# Reshaping a minibinder against Imm1

Our target was the immunity protein Imm1, from Clostridium.

Target sequence: MDFSSLVLMEVDPKDKKFLRELGSYEVSQGAEYITKFYCDGSDIFINFQTDRDVEDWEYSAIFYVFSKEAFANNGYKIEDKDDEYNPSWIVSFPYTEDREEIQKNLDLIGEIIESSLKDAYKEILGKEEEYK

Starting minibinder sequence: GLTEEEAEEKLEELRQEMYEVLDGIMEDYGIDVNATEKVKAFYAFLKARIDSMVNNFDLKVYPDPEELEREMEELVDKFDERIREKVEVALANQ

Predicted structure:
């Protein structure tokens, strides 16, 4: 089994404290960008960020060019998380007890994360003067 | 509260403790983690599980240091129990 594993961890919706693990899931595409995978009882959240530390000018540039369209087109909610050292986002979708459905969403989200960040990296090439 | 540096250090200590627990379990069941490709993959899977749990664990929601230490200990204890169960199932399926 040559894949990364993510543990879905349930947190209390009021204080965000850990309650229990809900299961383990496979992830291959996009795994290097994912930092958190958790459920508040109603929704599943995936936090992701750049796979490297960015320079100050890159922070603004990546946030500006990053496209959320693919997430929205697949019915996922996505928000900027601009309180981290590196550009970050939170993707969410409703929790269901259907493990197969969760795995399919995780696979698709990982694919979208990878393509969206790689596209953002390409888009900012040569734009340092614009964002410094 | 903990500084950012102290928090990172605490999470790294948790990660290393969980790796040590995993290695202890492998030893208790007589499993050579380098024996076969199947065993190597299983071991790598369990290490990835540790990394996911540690990365998910949010220290910032536990302002009381004694509560934080208890929660970290409980996480390790539940991990130990859960992994022993998984190892026993894996050995039974061979």
């Amino acid at each position: 089994m040559d894949f990364s594993s993510l543990v879905l961890m349930e947190v209390d919706p009021k204080d965000k404290k850990f309650l229990r693990e809900l299961g383990s899931y496979e992830v291959s595409q996009g795994a290097e960008y994912i930092t958190k995978f958790y459920c508040d009882g109603s929704d599943i959240f995936i936090n992701f960020q750049t796979d490297r530390d960015v320079e100050d000018w890159e922070y603004s540039a990546i946030f500006y060019v990053f496209s959320k369209e693919a997430f929205a087109n697949n019915g996922y909610k996505i928000e900027d998380k601009d309180d981290e050292y590196n550009p970050s986002w939170i993707v969410s979708f409703p929790y269901t007890e259907d493990r197969e459905e969760i795995q399919k969403n995780l696979d698709l989200i990982g694919e979208i994360i990878e393509s969206s960040l790689k596209d953002a990296y390409k888009e900012i090439l040569g734009k340092e003067e614009e964002y410094k | 509260g903990l500084t950012e540096e102290e928090a990172e250090e605490k999470l790294e200590e948790l990660r290393q403790e969980m790796y040590e627990v995993l290695d202890g379990i492998m030893e208790d069941y007589g499993i050579d983690v380098n024996a076969t490709e199947k065993v190597k993959a299983f071991y790598a899977f369990l290490k990835a599980r540790i990394d996911s749990m540690v990365n998910n664990f949010d220290l910032k929601v536990y302002p009381d240091p004694e509560e934080l230490e208890r929660e970290m200990e409980e996480l390790v204890d539940k991990f130990d129990e859960r992994i022993r169960e998984k190892v026993e199932v894996a050995l039974a399926n061979q």

Every structure and binding outcome here was predicted by a model, and none was measured in an experiment.

## 1. A48Y, V61W and Y62W

The first variant combined A48Y, V61W and Y62W, and the model found it much less likely to bind than the starting design. Originally, Ala48 on the binder's second helix lay against target Ser5. In the following loop, Val61 touched target Lys16 and Lys17, while Tyr62 touched that same Lys17 and hydrogen-bonded to the backbone of target Phe18. Three larger side chains may have crowded these sites, but the variant could not be placed reliably. The starting design remained our baseline.

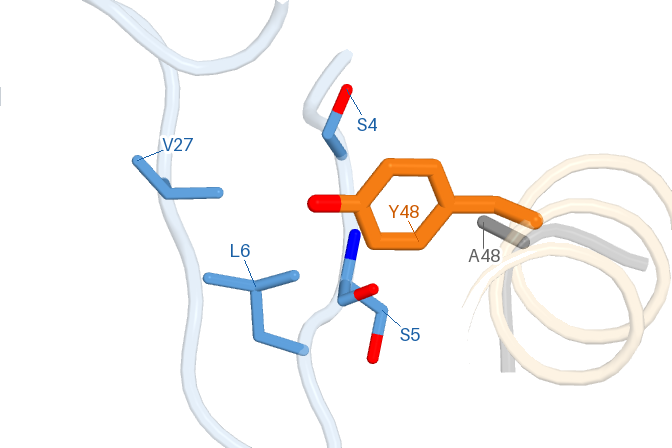
A48Y laid onto the baseline pose near target Ser4, Ser5, Leu6 and Val27, with the old side chain gray, the new one orange and target residues blue. Here and below, any dashes link polar atoms that lie close in one sampled model; some don't hold up in repeat predictions, and the text doesn't count them.

## 2. F45Y, Y62E and E67L

Next came F45Y, Y62E and E67L, which made predicted binding far less likely. In the baseline, binder Phe45 rested on target Ser5, and binder Glu67, on the third helix, formed a salt bridge with target Lys17. The changes added a hydroxyl to the first, removed the charge from the second and took away the loop's tyrosine ring. No dependable pose emerged to show which mattered, and none was kept.

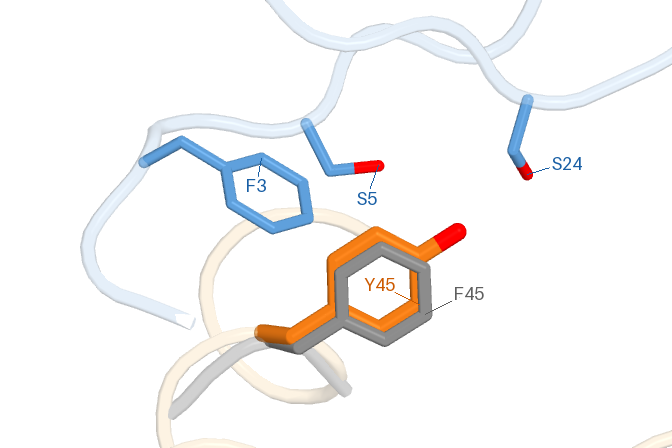
F45Y laid onto the baseline pose, beside target Phe3, Ser5 and Ser24.

## 3. M53R and N56I

With M53R and N56I, the design was much less likely to bind, by the model, and was set aside. Binder Met53 had covered target Val7 and Met9, while binder Asn56 had hydrogen-bonded to the target backbone at Val7 and Phe37. Arginine would bring charge to a nonpolar patch, and an isoleucine side chain cannot form hydrogen bonds. Either could explain the loss, though the variant's position was too uncertain to tell.

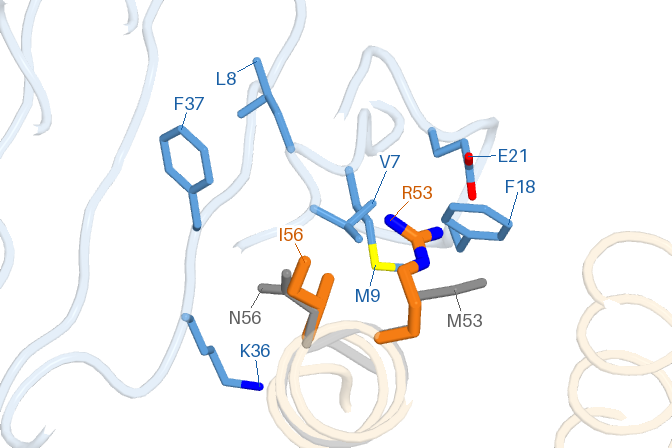
M53R and N56I laid onto the baseline pose, among target residues including Val7, Met9, Glu21 and Phe37.

## 4. A48T

The single change A48T left the design much more likely to bind in the model. Alanine had simply leaned on target Ser5. Threonine touched target Ser4 and hydrogen-bonded to the backbone of Ser5, so it probably helped by giving that strand a polar partner at close range. Nearby, binder Phe45 gained contact with target Ser4 and Glu26, although binder Ser52 lost its packing against target Val7. This variant became the baseline.

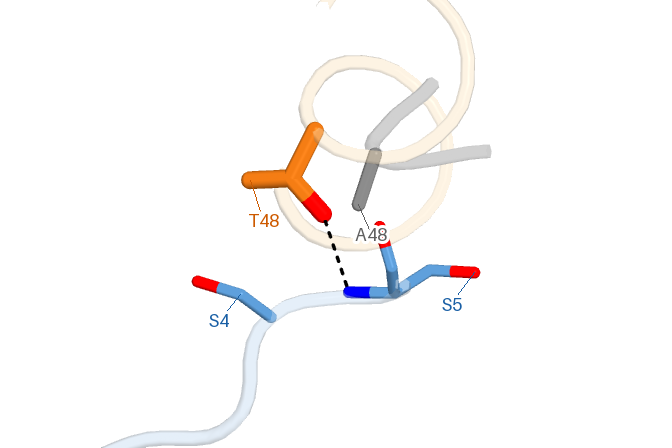
A48T beside target Ser4 and Ser5.

## 5. F57V and V61D

Two loop changes, F57V and V61D, sharply lowered the predicted likelihood of binding and were dropped. Binder Phe57 had only grazed target Phe18, whereas binder Val61 had rested against target Lys16 and Lys17. You might expect aspartate to suit two lysines, but much of a lysine side chain is hydrocarbon, and nonpolar contact may have mattered more. With two changes and no trustworthy pose, that remained a guess.

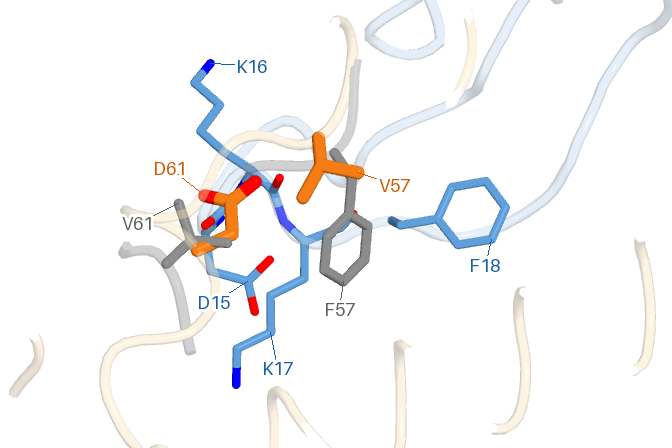
V61D and F57V laid onto the baseline pose, near target Asp15, Lys16, Lys17 and Phe18.

## 6. T48Q

After T48Q, the model considered binding far less likely. Glutamine still hydrogen-bonded to the backbone of target Ser5, and even added a bond to that of Phe3. However, it lost threonine's contact with target Ser4, and binder Phe45 came away from target Ser4 and Glu26. New contacts farther along the helix did not compensate. The longer side chain may have disturbed a close fit, and Thr48 stayed.

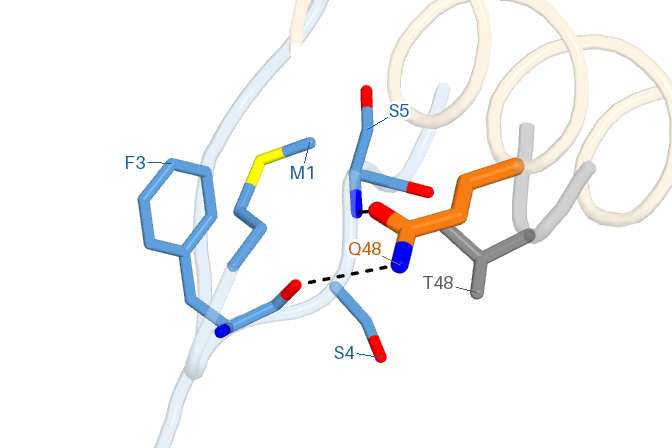
T48Q with target Met1, Phe3, Ser4 and Ser5.

## 7. R49L and N56F

Pairing R49L with N56F gave a variant much less likely to bind, by the model. Binder Arg49 had made a salt bridge to target Glu21 and a hydrogen bond to target Ser24, and binder Asn56 had bonded to the target backbone. Their replacements offered only packing: leucine against target Val7, Phe18 and Glu21, and phenylalanine against a patch including target Met9, Lys36 and Tyr38. The binder shifted, suggesting that the lost polar bonds had helped position it. The baseline stood.

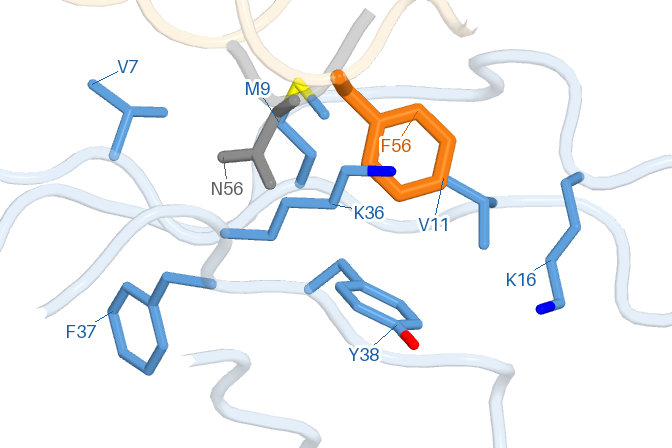
N56F among target residues including Val7, Met9, Lys36, Phe37 and Tyr38.

## 8. F45L

F45L made binding more likely in the prediction, and it was carried forward. From the binder's second helix, leucine touched the same target residues as phenylalanine had: Phe3, Ser4, Ser5 and Glu26. So the contacts did not explain the gain. Perhaps the smaller, more flexible side chain settled more comfortably on that surface.

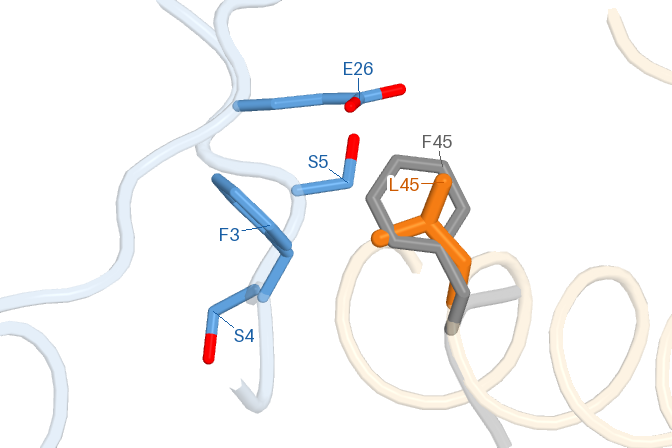
F45L against target Phe3, Ser4, Ser5 and Glu26.

## 9. R49Y and K78I

The variant carrying R49Y and K78I was more likely to bind, according to the model, and became the baseline. Tyrosine replaced arginine's salt bridge to target Glu21 with a hydrogen bond, and lay across target Ser5, Val7 and Ser24. Binder Lys86 took over hydrogen bonding to that Ser24. On the third helix, Ile78 settled against target Phe18, which lysine had only brushed. Both changes plausibly improved nonpolar packing, but neither was tested alone.

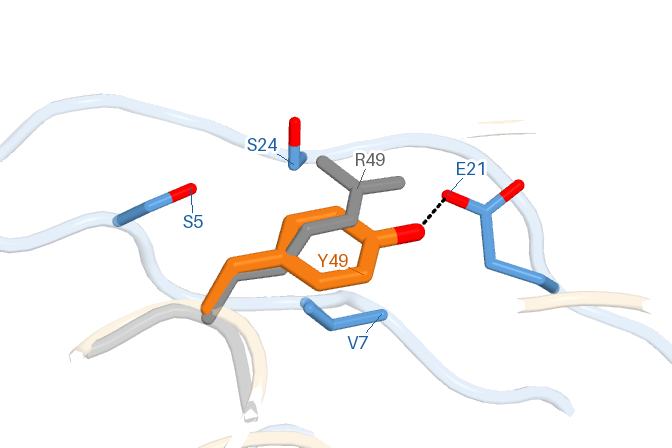
R49Y with target Ser5, Val7, Glu21 and Ser24.

## 10. E71T

E71T left the modelled likelihood of binding about the same. The binder's glutamate had scarcely reached target Phe18, while threonine made proper contact, as did neighboring binder Glu74. Binder Glu67 and Ile78 also gained packing, against target Lys17 and Glu21 respectively. More contact along the third helix was evidently not enough here, and the baseline was retained.

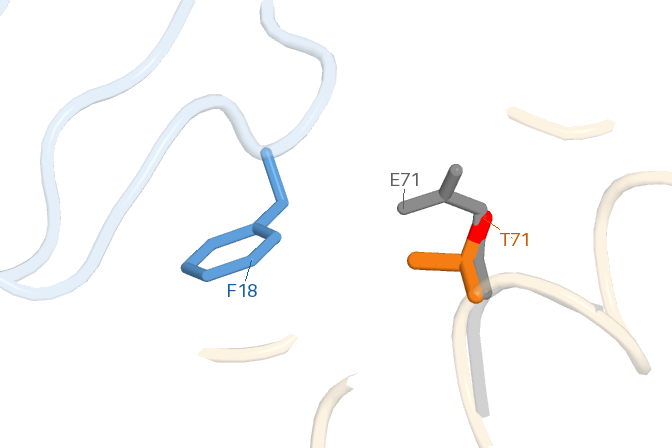
E71T beside target Phe18.

## 11. L45F, L59P and E71T

Together, L45F, L59P and E71T produced a design about as likely to bind as the baseline, by the model, so it was not adopted. Binder Phe45 kept leucine's partners, Thr71 again met target Phe18, and loop position 59 had no lasting target contact before or after. Binder Asn56 lost its packing against target Phe37. Since leucine had earlier outperformed phenylalanine at position 45, opposing effects may have cancelled.

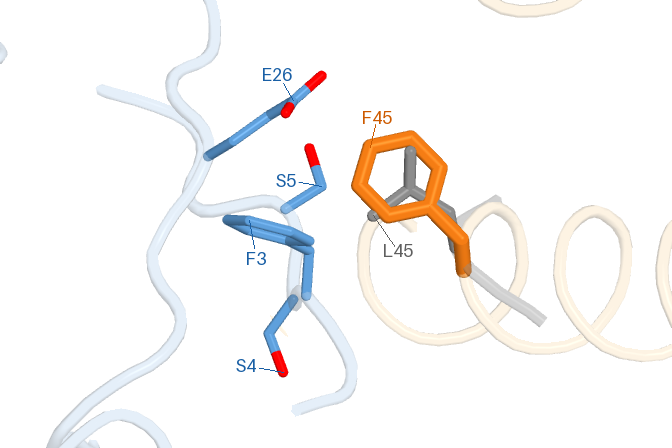
L45F against target Phe3, Ser4, Ser5 and Glu26.

## 12. V61W

On its own, V61W made the design far less likely to bind in the model. Valine had touched both Lys16 and Lys17 of the target, but tryptophan kept only Lys16. The whole binder moved, and its Leu45 lost target Phe3, Ser4 and Ser5 while new contacts formed elsewhere. The large ring apparently did not fit the original arrangement, which may also have affected our first variant. Val61 stayed.

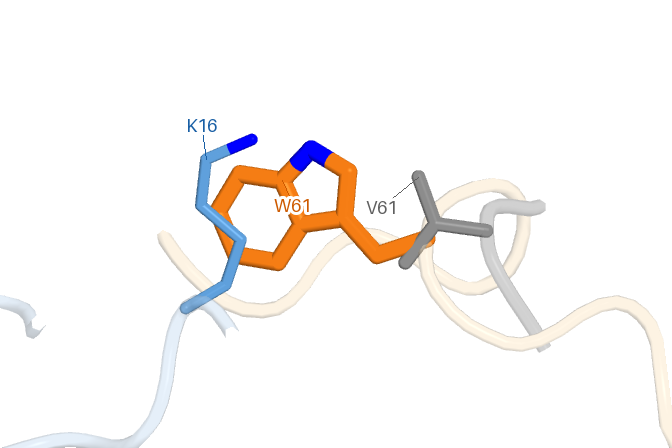
V61W near target Lys16, with the baseline binder laid onto the variant's pose.

## 13. L59P, E71T and F79V

The model judged the combination of L59P, E71T and F79V more likely to bind, and all three changes entered the baseline. Of these binder residues, only Thr71 steadily touched the target, at Phe18. Elsewhere, binder Met53 traded target Met9 for Glu21, among other small rearrangements.

Recall that E71T alone had made little difference. Proline might have stiffened the loop, or valine adjusted the packing between helices, but the contacts could not assign the credit.

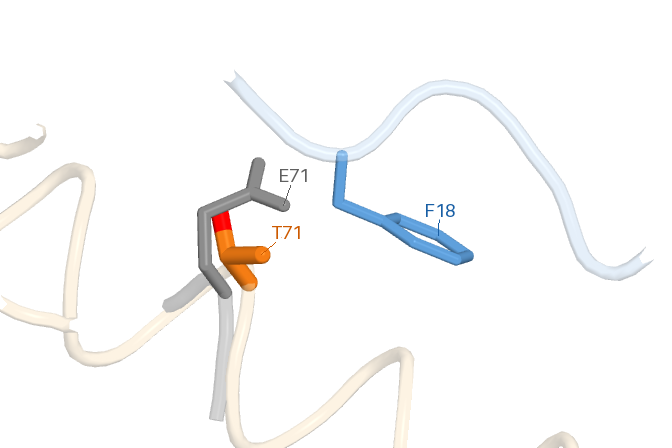
E71T next to target Phe18.

## 14. Y62L

With Y62L, predicted binding became less likely, so tyrosine was retained. It had lain along target Lys17 and hydrogen-bonded to the backbone of target Phe18. Leucine, shorter and without a hydroxyl, held neither contact, and binder Val61 lost its touch on Lys17 too. Binder Phe57 gained contacts with target Met9, Phe18 and Lys36, but these apparently did not make up the difference.

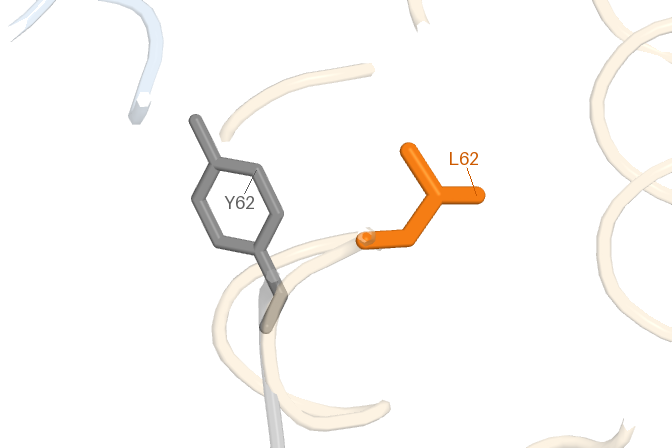
Y62L, with the baseline binder laid onto the variant's pose and no target residue near enough to be drawn.

## 15. E67M

E67M made no appreciable difference to how likely the model thought binding was. The binder's glutamate had both lain against target Lys17 and formed a salt bridge with it. Methionine preserved only the packing. The charge pairing therefore seemed to contribute little, as is common when water competes for the charges. The baseline kept Glu67.

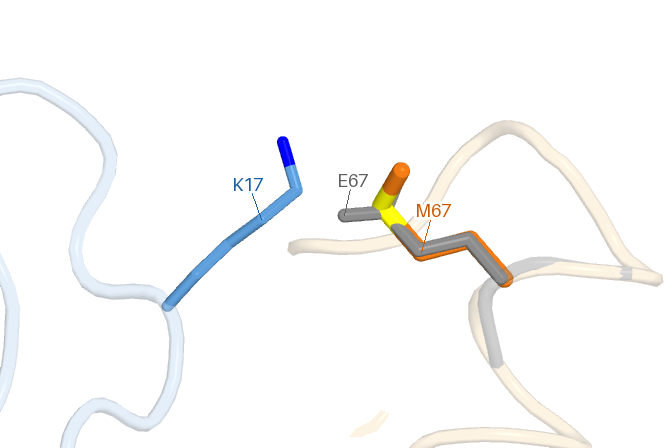
E67M beside target Lys17.

## 16. M53R, E67A and L75F

Combining M53R, E67A and L75F made binding much less likely, by the model, and none was carried forward. Binder Arg53 kept methionine's contact with target Val7, reached Met9 and formed a salt bridge with Glu21. Binder Phe75 added target Met9 to leucine's contact with Phe18. Against that, Ala67 lost target Lys17, and binder Thr71 and Ile78 both lost target Phe18. Charge beside a nonpolar patch, crowding by the new ring or the shortened side chain at 67 could each have contributed.

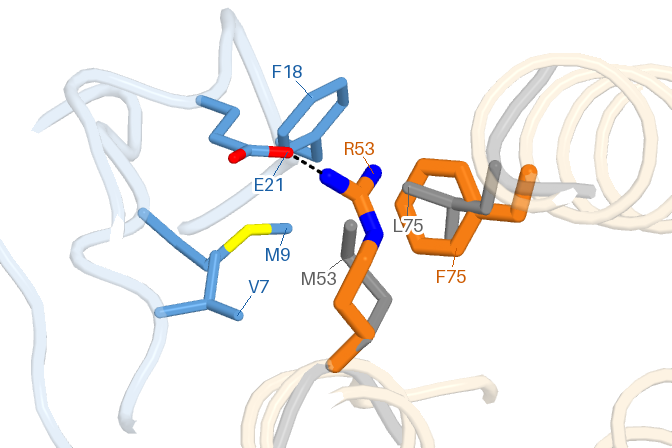
M53R and L75F with target Val7, Met9, Phe18 and Glu21.

## 17. T48S

The T48S variant was predicted to be about as likely to bind as the baseline, which kept threonine. Serine preserved both the contact with target Ser4 and the hydrogen bond to the backbone of target Ser5. Set beside alanine and glutamine, this suggested that the useful feature was a hydroxyl on a short side chain, with threonine's methyl group optional.

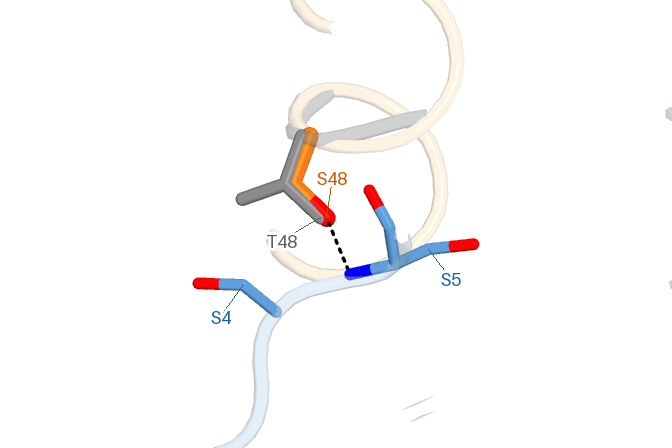
T48S beside target Ser4 and Ser5.

## 18. E67W

After E67W, the modelled chance of binding was essentially unchanged, as was our baseline. Tryptophan gave up the salt bridge but still lay against target Lys17, and binder Val61 gained a backbone hydrogen bond to that lysine. As with methionine, packing seemed sufficient. Notice that this position accepted the same large ring that binder position 61 had not.

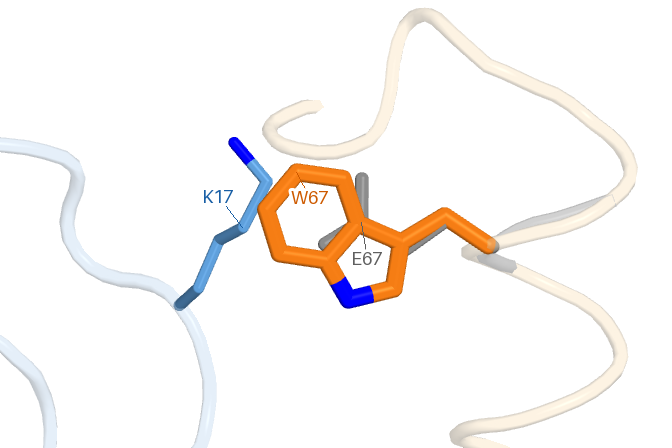
E67W beside target Lys17.

## 19. Y49F

Y49F left the design neither clearly more nor less likely to bind in the model, and Tyr49 stayed. Removing the hydroxyl cost the hydrogen bond to target Glu21, and binder Met53 also lost contact with that glutamate. The ring still covered target Val7 and Ser24, and now touched Ser5. Its packing therefore appeared to matter more than the hydrogen bond.

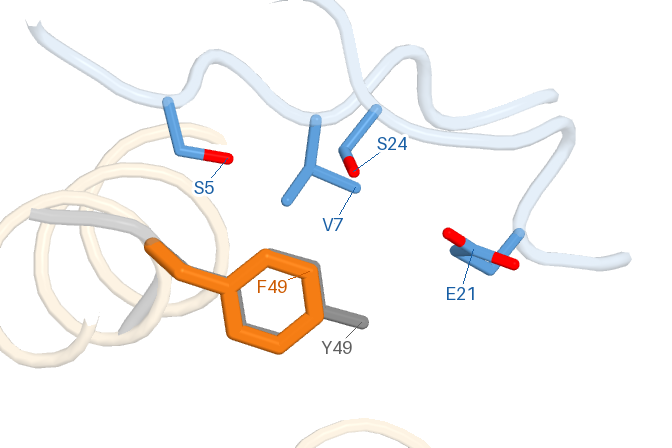
Y49F with target Ser5, Val7, Glu21 and Ser24.

## What the predictions favored

The best design overall was variant 13, which carried F45L, A48T, R49Y, L59P, E71T, K78I and F79V. By the model, it was much more likely to bind than the starting design, and its interface was predicted with confidence.

Final sequence: GLTEEEAEEKLEELRQEMYEVLDGIMEDYGIDVNATEKVKAFYALLKTYIDSMVNNFDPKVYPDPEELERTMEELVDIVDERIREKVEVALANQ

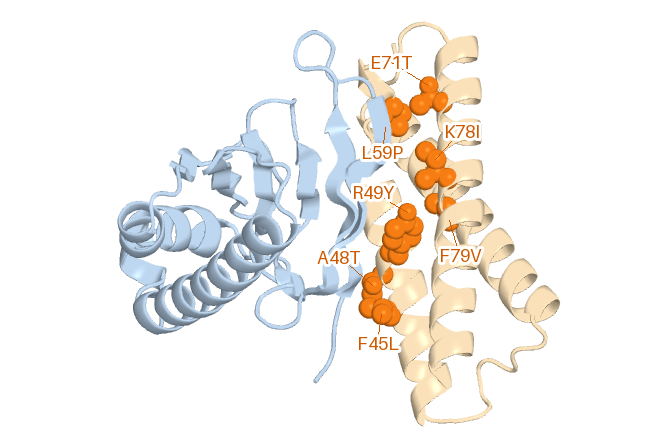
The whole final complex, with the target pale blue, the binder pale orange and side chains that differ from the start shown as orange spheres.

So what did Imm1 want from a binder? Along the target's strands, the predictions favored a closely fitted second helix. The clearest preference was for threonine or serine at binder position 48, bonding to the backbone of target Ser5. Leucine was preferred to phenylalanine at 45, and either tyrosine or phenylalanine served at 49. Binder Ser52 and Asn56 supplied further hydrogen bonds to the target backbone, and Met53 covered target Val7, although none of those three was changed alone.

At the target loop spanning Lys16 to Phe18, the predictions favored a compact valine at binder position 61 and a hydrogen-bonding tyrosine at 62. Position 67 accepted glutamate, methionine or tryptophan, all long enough to reach target Lys17. Binder Thr71, Glu74, Leu75 and Ile78 gathered around target Phe18, while binder Arg82 and Lys86 offered polar partners to target Glu21 and Ser24.

The clearest things to avoid in the binder were glutamine at 48, tryptophan at 61 and leucine at 62. Arginine at 53 and nonpolar replacements at 56 also deserved caution, though they were seen only in combinations. Overall, the predictions favored side chains sized to preserve the fit at both the strands and the loop, and an extra hydrogen bond or salt bridge was no guarantee of improvement.